Side chains at the interface of a minibinder and prefoldin subunit beta

The starting design is a 71-residue minibinder that lays one strand alongside a strand of its target, prefoldin subunit beta from Methanosarcinales, and rests neighbouring side chains against the target's helices. Every structure and effect here is predicted, and none comes from a binding measurement.

Target sequence: MSSEISPKIQNQLSQLQQTQQQAQMLVGQKSQIELSLRDVDRALEAVEVTTDDVVLYQTVGNILIKSNKNETIESLKKKEESLDLRLKTFTRQEERIQKRFSEQQEKLKEALDTAGLTTQ

Starting binder sequence: SSLAEDVVAELRATLRARGIKVQVFILENEDGGDPVESYQLIFISYSEKDHDEAKSLYRKLLKEALEAAAQ

Modelled complex:
Amino acid sequence: MSSEISPKIQNQLSQLQQTQQQAQMLVGQKSQIELSLRDVDRALEAVEVTTDDVVLYQTVGNILIKSNKNETIESLKKKEESLDLRLKTFTRQEERIQKRFSEQQEKLKEALDTAGLTTQ
Amino acid sequence: SSLAEDVVAELRATLRARGIKVQVFILENEDGGDPVESYQLIFISYSEKDHDEAKSLYRKLLKEALEAAAQ
Repeated sequence: MSSEISPKIQNQLSQLQQTQQQAQMLVGQKSQIELSLRDVDRALEAVEVTTDDVVLYQTVGNILIKSNKNETIESLKKKEESLDLRLKTFTRQEERIQKRFSEQQEKLKEALDTAGLTTQ
Repeated sequence: SSLAEDVVAELRATLRARGIKVQVFILENEDGGDPVESYQLIFISYSEKDHDEAKSLYRKLLKEALEAAAQ
């Protein structure tokens, strides 16, 4: 049974499985960036409604450094911009992986048709 | 959960139990190499006293968590 499948078809199936695994990794990485953006957005909302007399601190490594509202907002917006760029990168990569998967499916279908293994 | 998430959860619980009014936000760092450098915290304090207490608690809890992880 398994020895009847040509090496070409087995290689194409392996490529599909590899592409699917890459897609799953990208979905996971993109999901983590989305969660991080929500954390930044929540922090921005909390800081923006503070009065100027509130004491703000942020960590640099393991050191707490006193900050102010404007500096904290600037830092959070900078982190948001960085995360947005990463999200766009992973979204573009996800689109490329989906296109590659579709192309590999088409090549597999053609190989199966040539071998007389597909049904109409 | 991460080491950082566990430390922050315990910090929040302790702050609440002691009536210390400090909000804590935990954010991912872009190039987190170790457990301490993988996150950034933002503390919103309404008094210097509450801030000093929260800072002391954070340092204590972080030290304890790092010592536990080294075992």

Leu41, Phe43 and Ser45, in the binder's second strand, form backbone hydrogen bonds with target Thr59, Tyr57 and Val55. The binder's first strand meets the target's helices, while its second helix lies over the target's strands. Each design below is made from the best one so far, the incumbent, and compared with it.

Mutating glutamate 28 to serine, in the binder's first strand, leaves predicted binding about the same. Serine keeps both the hydrogen bond to target Ser36 and the backbone hydrogen bond to target Lys79, so neither seems to need glutamate's length or charge. The starting design remains the incumbent.

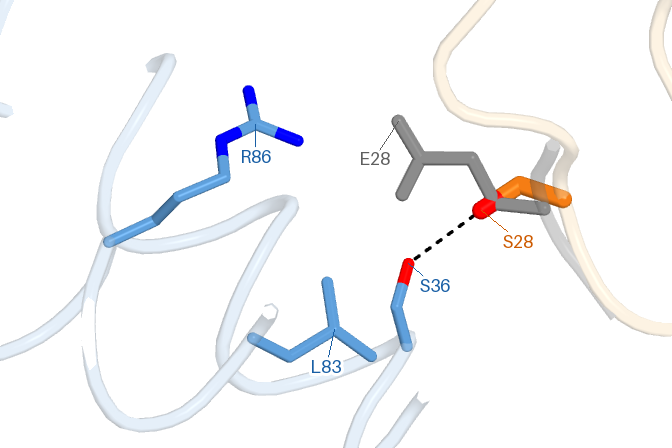
Glutamate 28 (gray) to serine (orange), with target Ser36, Leu83 and Arg86 in blue. In every panel, a dashed line is a polar contact in that particular model; the text goes by what most predictions agree on, which may be fewer bonds.

With phenylalanine 25 changed to asparagine in the same strand, the design is far less likely to bind, by the model. The ring lies against Arg42, Ala43 and Ala46 of a target helix, and the mutant cannot be placed reliably. A small polar amide is probably a poor cover for this alanine-rich surface.

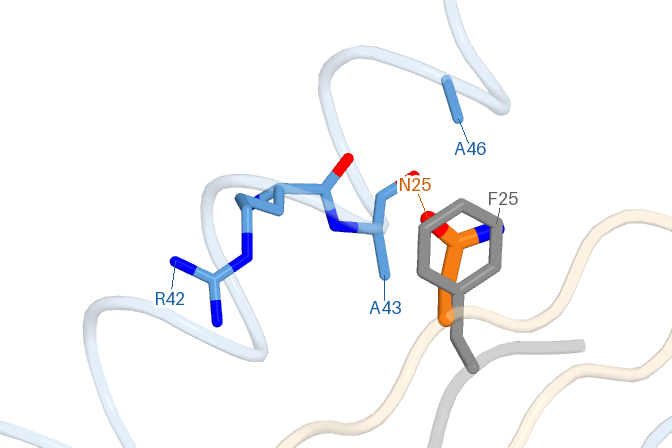
Phenylalanine 25 to asparagine, overlaid on the incumbent's pose, with target Arg42, Ala43 and Ala46.

Phenylalanine 43 to isoleucine, in the second strand, makes little difference to the prediction. Isoleucine preserves the backbone pairing with target Tyr57 and the contact with target Leu64, suggesting that another hydrophobic side chain can stand in for the ring. The incumbent keeps phenylalanine.

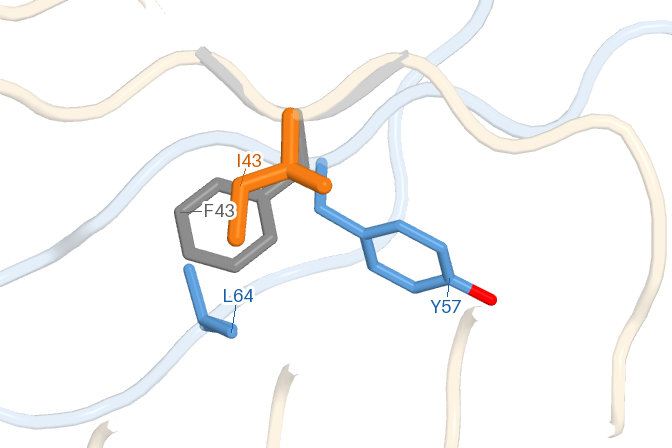
Phenylalanine 43 to isoleucine, beside target Tyr57 and Leu64.

Next door, isoleucine 42 to glutamine gives a much poorer predicted binder. Isoleucine sits against Thr72 and Leu76 on a target helix, whereas the glutamine design finds no dependable binding arrangement. The likely cost is burying an amide that would otherwise hydrogen-bond with water.

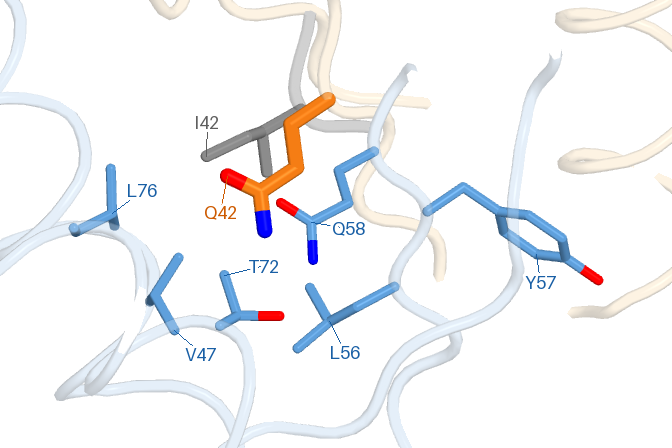
Isoleucine 42 to glutamine, overlaid on the incumbent's pose, with target residues including Leu56, Thr72 and Leu76.

Changing glutamate 28 to lysine is expected to help greatly. The backbone bond to target Lys79 stays, and the bond to target Ser36 goes. Farther away, binder Tyr46 gains a hydrogen bond to the backbone of target Thr51 and contact with target Asp53, while binder His51 bonds to the backbone of target Val55. Since serine also removes the negative charge without benefit, lysine's length or positive charge may matter, though the local contacts do not explain the gain. This design becomes the incumbent.

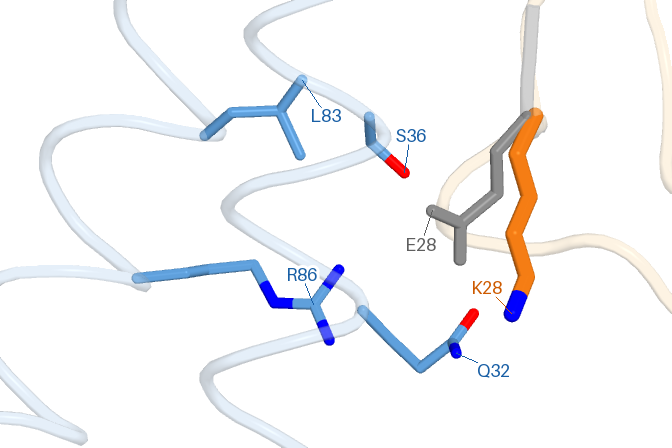
Glutamate 28 to lysine, with target Gln32, Ser36, Leu83 and Arg86.

Leucine 41 to serine, in the second strand, is expected to hurt badly. Serine keeps the backbone bonds to target Thr59 and trades leucine's packing there for another hydrogen bond. Binder Leu62 replaces Val36 against target Asn62, binder Ile42 leaves target Leu76, and binder Tyr46 loses its bond to target Thr51. The new polar contact apparently cannot make up for the missing bulk.

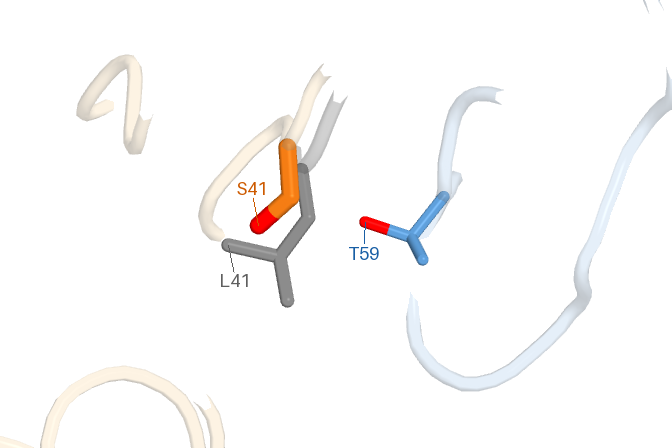
Leucine 41 to serine, next to target Thr59.

Along the same strand, isoleucine 44 to tyrosine makes a poorer predicted binder. In the incumbent, isoleucine touches target Ala46 and Leu56; tyrosine keeps these and also reaches Thr50 and Val54. The contacts alone do not explain the setback, but a rigid ring may fit less comfortably between helix and strand.

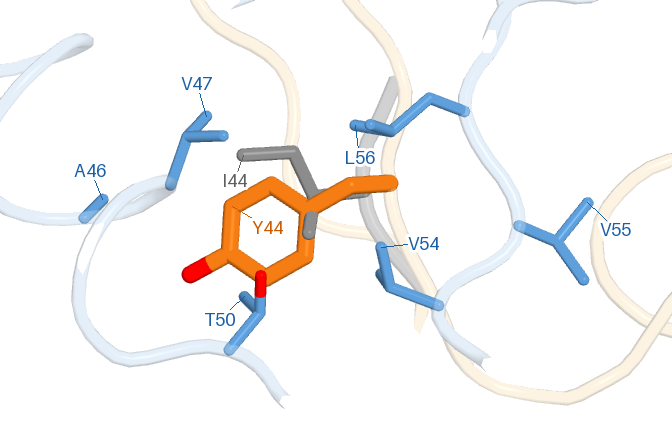
Isoleucine 44 to tyrosine, among target residues including Ala46, Thr50, Val54 and Leu56.

When valine 36, in a binder loop, is mutated to asparagine, the model finds binding much less likely. Valine rests on target Asn62, while asparagine only grazes target Gly61. Binder Leu62 picks up Asn62, but binder Tyr46 loses target Thr51 and Asp53, and binder Glu48 loses target Val55. This small nonpolar contact may help seat the whole binder.

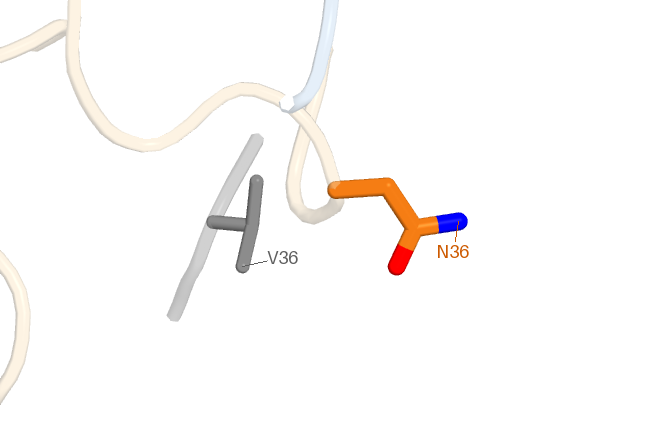
Valine 36 to asparagine, with the incumbent overlaid on the new pose and no target residue near enough to draw.

Tyrosine 46 to leucine, in the loop after the second strand, yields a far poorer predicted binder. Tyrosine lies against target Asp53 and Val54 and hydrogen-bonds to the backbone of Thr51. With leucine, the model cannot settle on a convincing complex, which suggests that hydrophobicity alone is insufficient here.

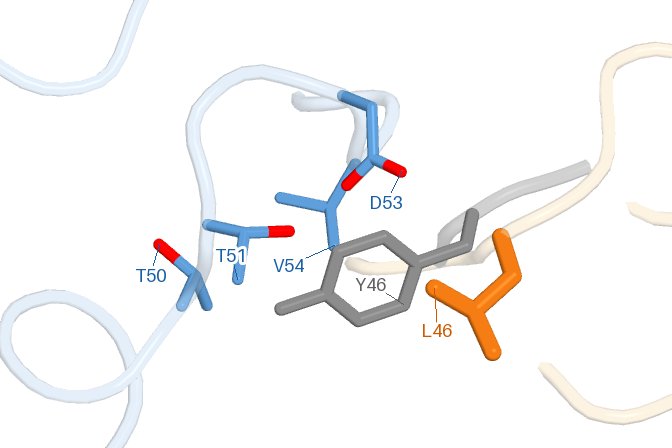
Tyrosine 46 to leucine, with target Thr50, Thr51, Asp53 and Val54.

Mutating tyrosine 46 to serine is also expected to hurt severely. Serine holds no consistent contact with the target. It has a hydroxyl, but presumably lacks the reach and packing surface that tyrosine's ring offers the target loop.

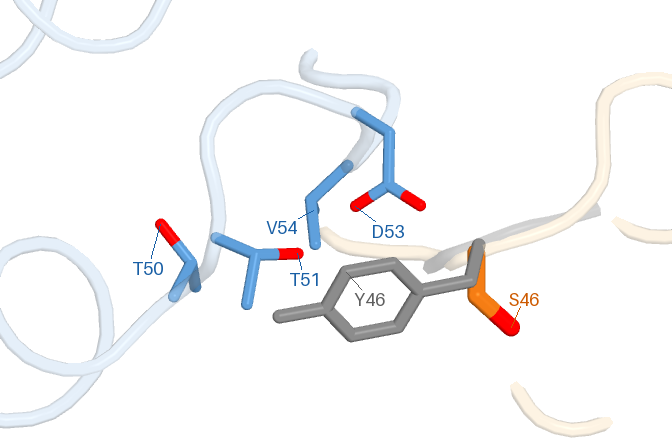
Tyrosine 46 to serine, with target Thr50, Thr51, Asp53 and Val54.

In the binder's second helix, tyrosine 58 to valine makes binding far less likely, by the model. Tyrosine leans on target Leu64, which the shorter valine scarcely reaches. Binder Phe43 and Ile44 add contacts, but binder Tyr46 loses target Thr51 and Asp53, and binder Glu48 loses target Val55. A large side chain may be needed to brace this helix against the target.

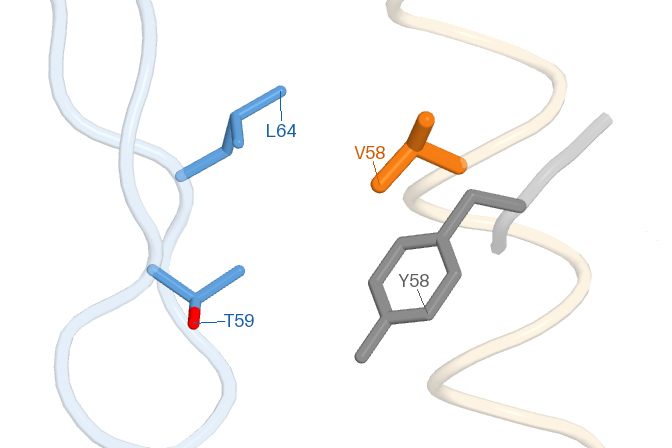
Tyrosine 58 to valine, near target Thr59 and Leu64.

Isoleucine 42 to glutamine, now made alongside Lys28, again gives a much poorer predicted binder. Glutamine gives up target Thr72 and Leu76 to hydrogen-bond with target Gln58 and the backbone of Tyr57. Meanwhile, binder Glu48 and His51 lose their bonds to target Tyr57 and Val55, respectively. Even with polar partners, the amide seems a poor substitute for nonpolar packing.

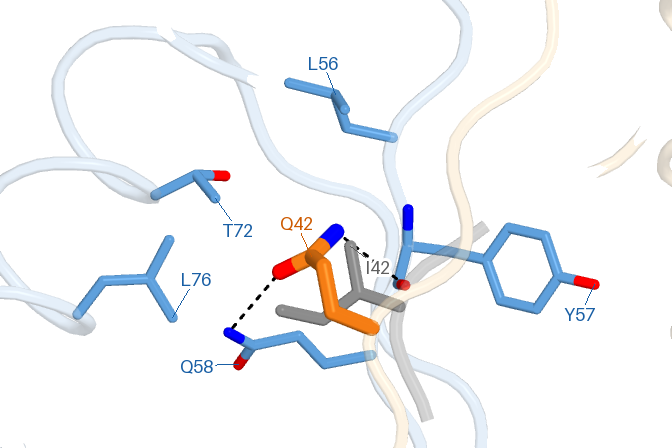
Isoleucine 42 to glutamine, with target Leu56, Tyr57, Gln58, Thr72 and Leu76.

Changing histidine 51 to methionine, in the second helix, is expected to help. Methionine keeps the packing against target Val55 and Tyr57, though histidine's hydrogen bond to the Val55 backbone disappears, as does the bond from binder Glu48 to target Tyr57. A flexible nonpolar chain may fit this hydrophobic patch well enough to outweigh those losses. This design takes over as the incumbent.

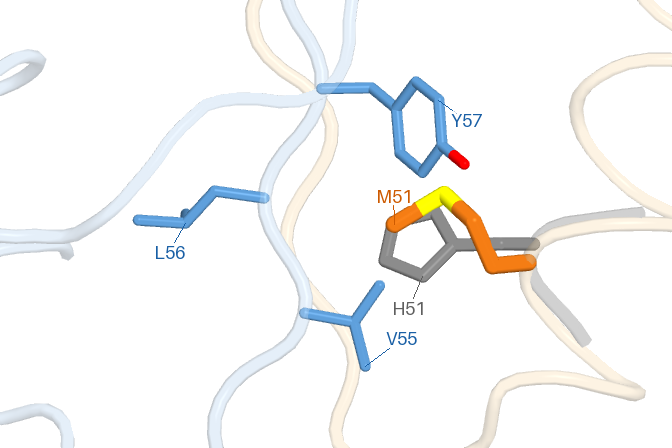
Histidine 51 to methionine, with target Val55, Leu56 and Tyr57.

A design with leucine 41 changed to tyrosine is about as likely to bind as the incumbent, by the model. The backbone bonds and packing at target Thr59 persist. Binder Phe43 gains contact with target Tyr57, and binder Leu62 with target Asn62, to no clear advantage, so leucine stays.

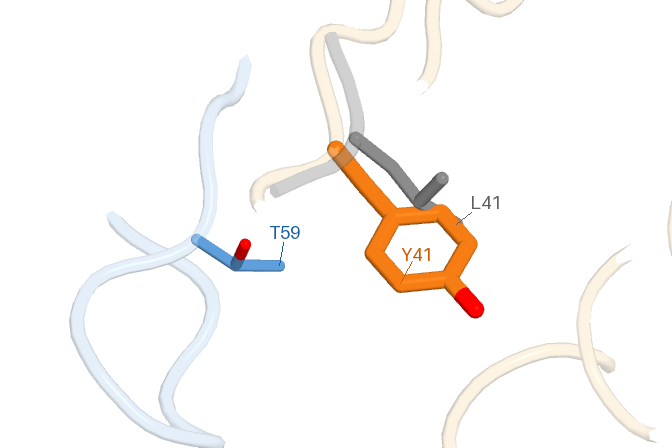
Leucine 41 to tyrosine, beside target Thr59.

Leucine 41 to phenylalanine is expected neither to help nor to hurt. The interactions with target Thr59 again survive, while binder Phe43 gains target Tyr57 and binder Ile42 loses target Thr72. Taken with serine and tyrosine, this suggests that position 41 needs packing bulk but tolerates different shapes. The incumbent is unchanged.

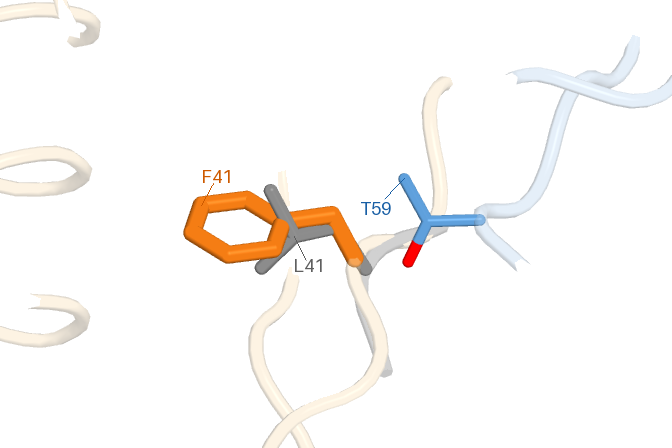
Leucine 41 to phenylalanine, beside target Thr59.

Mutating glutamine 40 to threonine, in the second strand, gives a comparable predicted binder. A hydrogen bond to target Gln58 gives way to packing against the same residue, so that bond appears replaceable. The mutation is not carried forward.

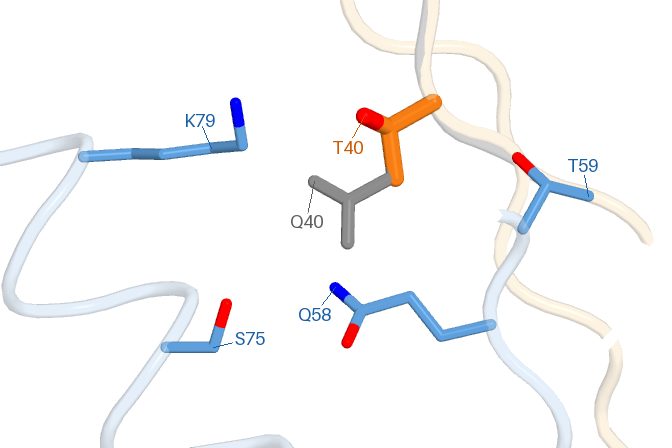
Glutamine 40 to threonine, with target Gln58, Thr59, Ser75 and Lys79.

The best design overall carries glutamate 28 to lysine and histidine 51 to methionine, and is a far better predicted binder than the start. In its confidently modelled interface, binder Lys28 hydrogen-bonds to target Gln32, and binder Glu30 forms a salt bridge with target Arg86.

Final binder sequence: SSLAEDVVAELRATLRARGIKVQVFILKNEDGGDPVESYQLIFISYSEKDMDEAKSLYRKLLKEALEAAAQ

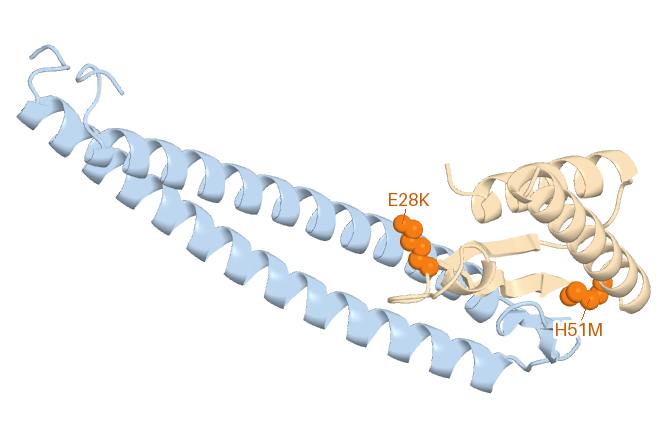
The final complex, with the target pale blue, the binder pale orange, and the mutated side chains Lys28 and Met51 as orange spheres.

For this target, the predictions favor a binder strand paired through the backbone at positions 41, 43 and 45 and surrounded by well-fitted, largely nonpolar side chains. Toward the target's helices, these are binder Phe25, Ile42 and Ile44. Over its strands, they are leucine or an aromatic residue at 41, phenylalanine or isoleucine at 43, methionine at 51 and tyrosine at 58. Binder Val36 and Tyr46 hold the target's loops, lysine is preferred at 28, and position 40 accepts glutamine or threonine.

The predictions disfavor polar amides at 25, 36 and 42, shrinking 41 to serine or 58 to valine, enlarging 44 to tyrosine, and replacing Tyr46 with a side chain that offers only hydrophobicity or only a hydroxyl. At positions 41 and 42 in particular, they favor keeping hydrophobic packing over trading it for hydrogen bonds.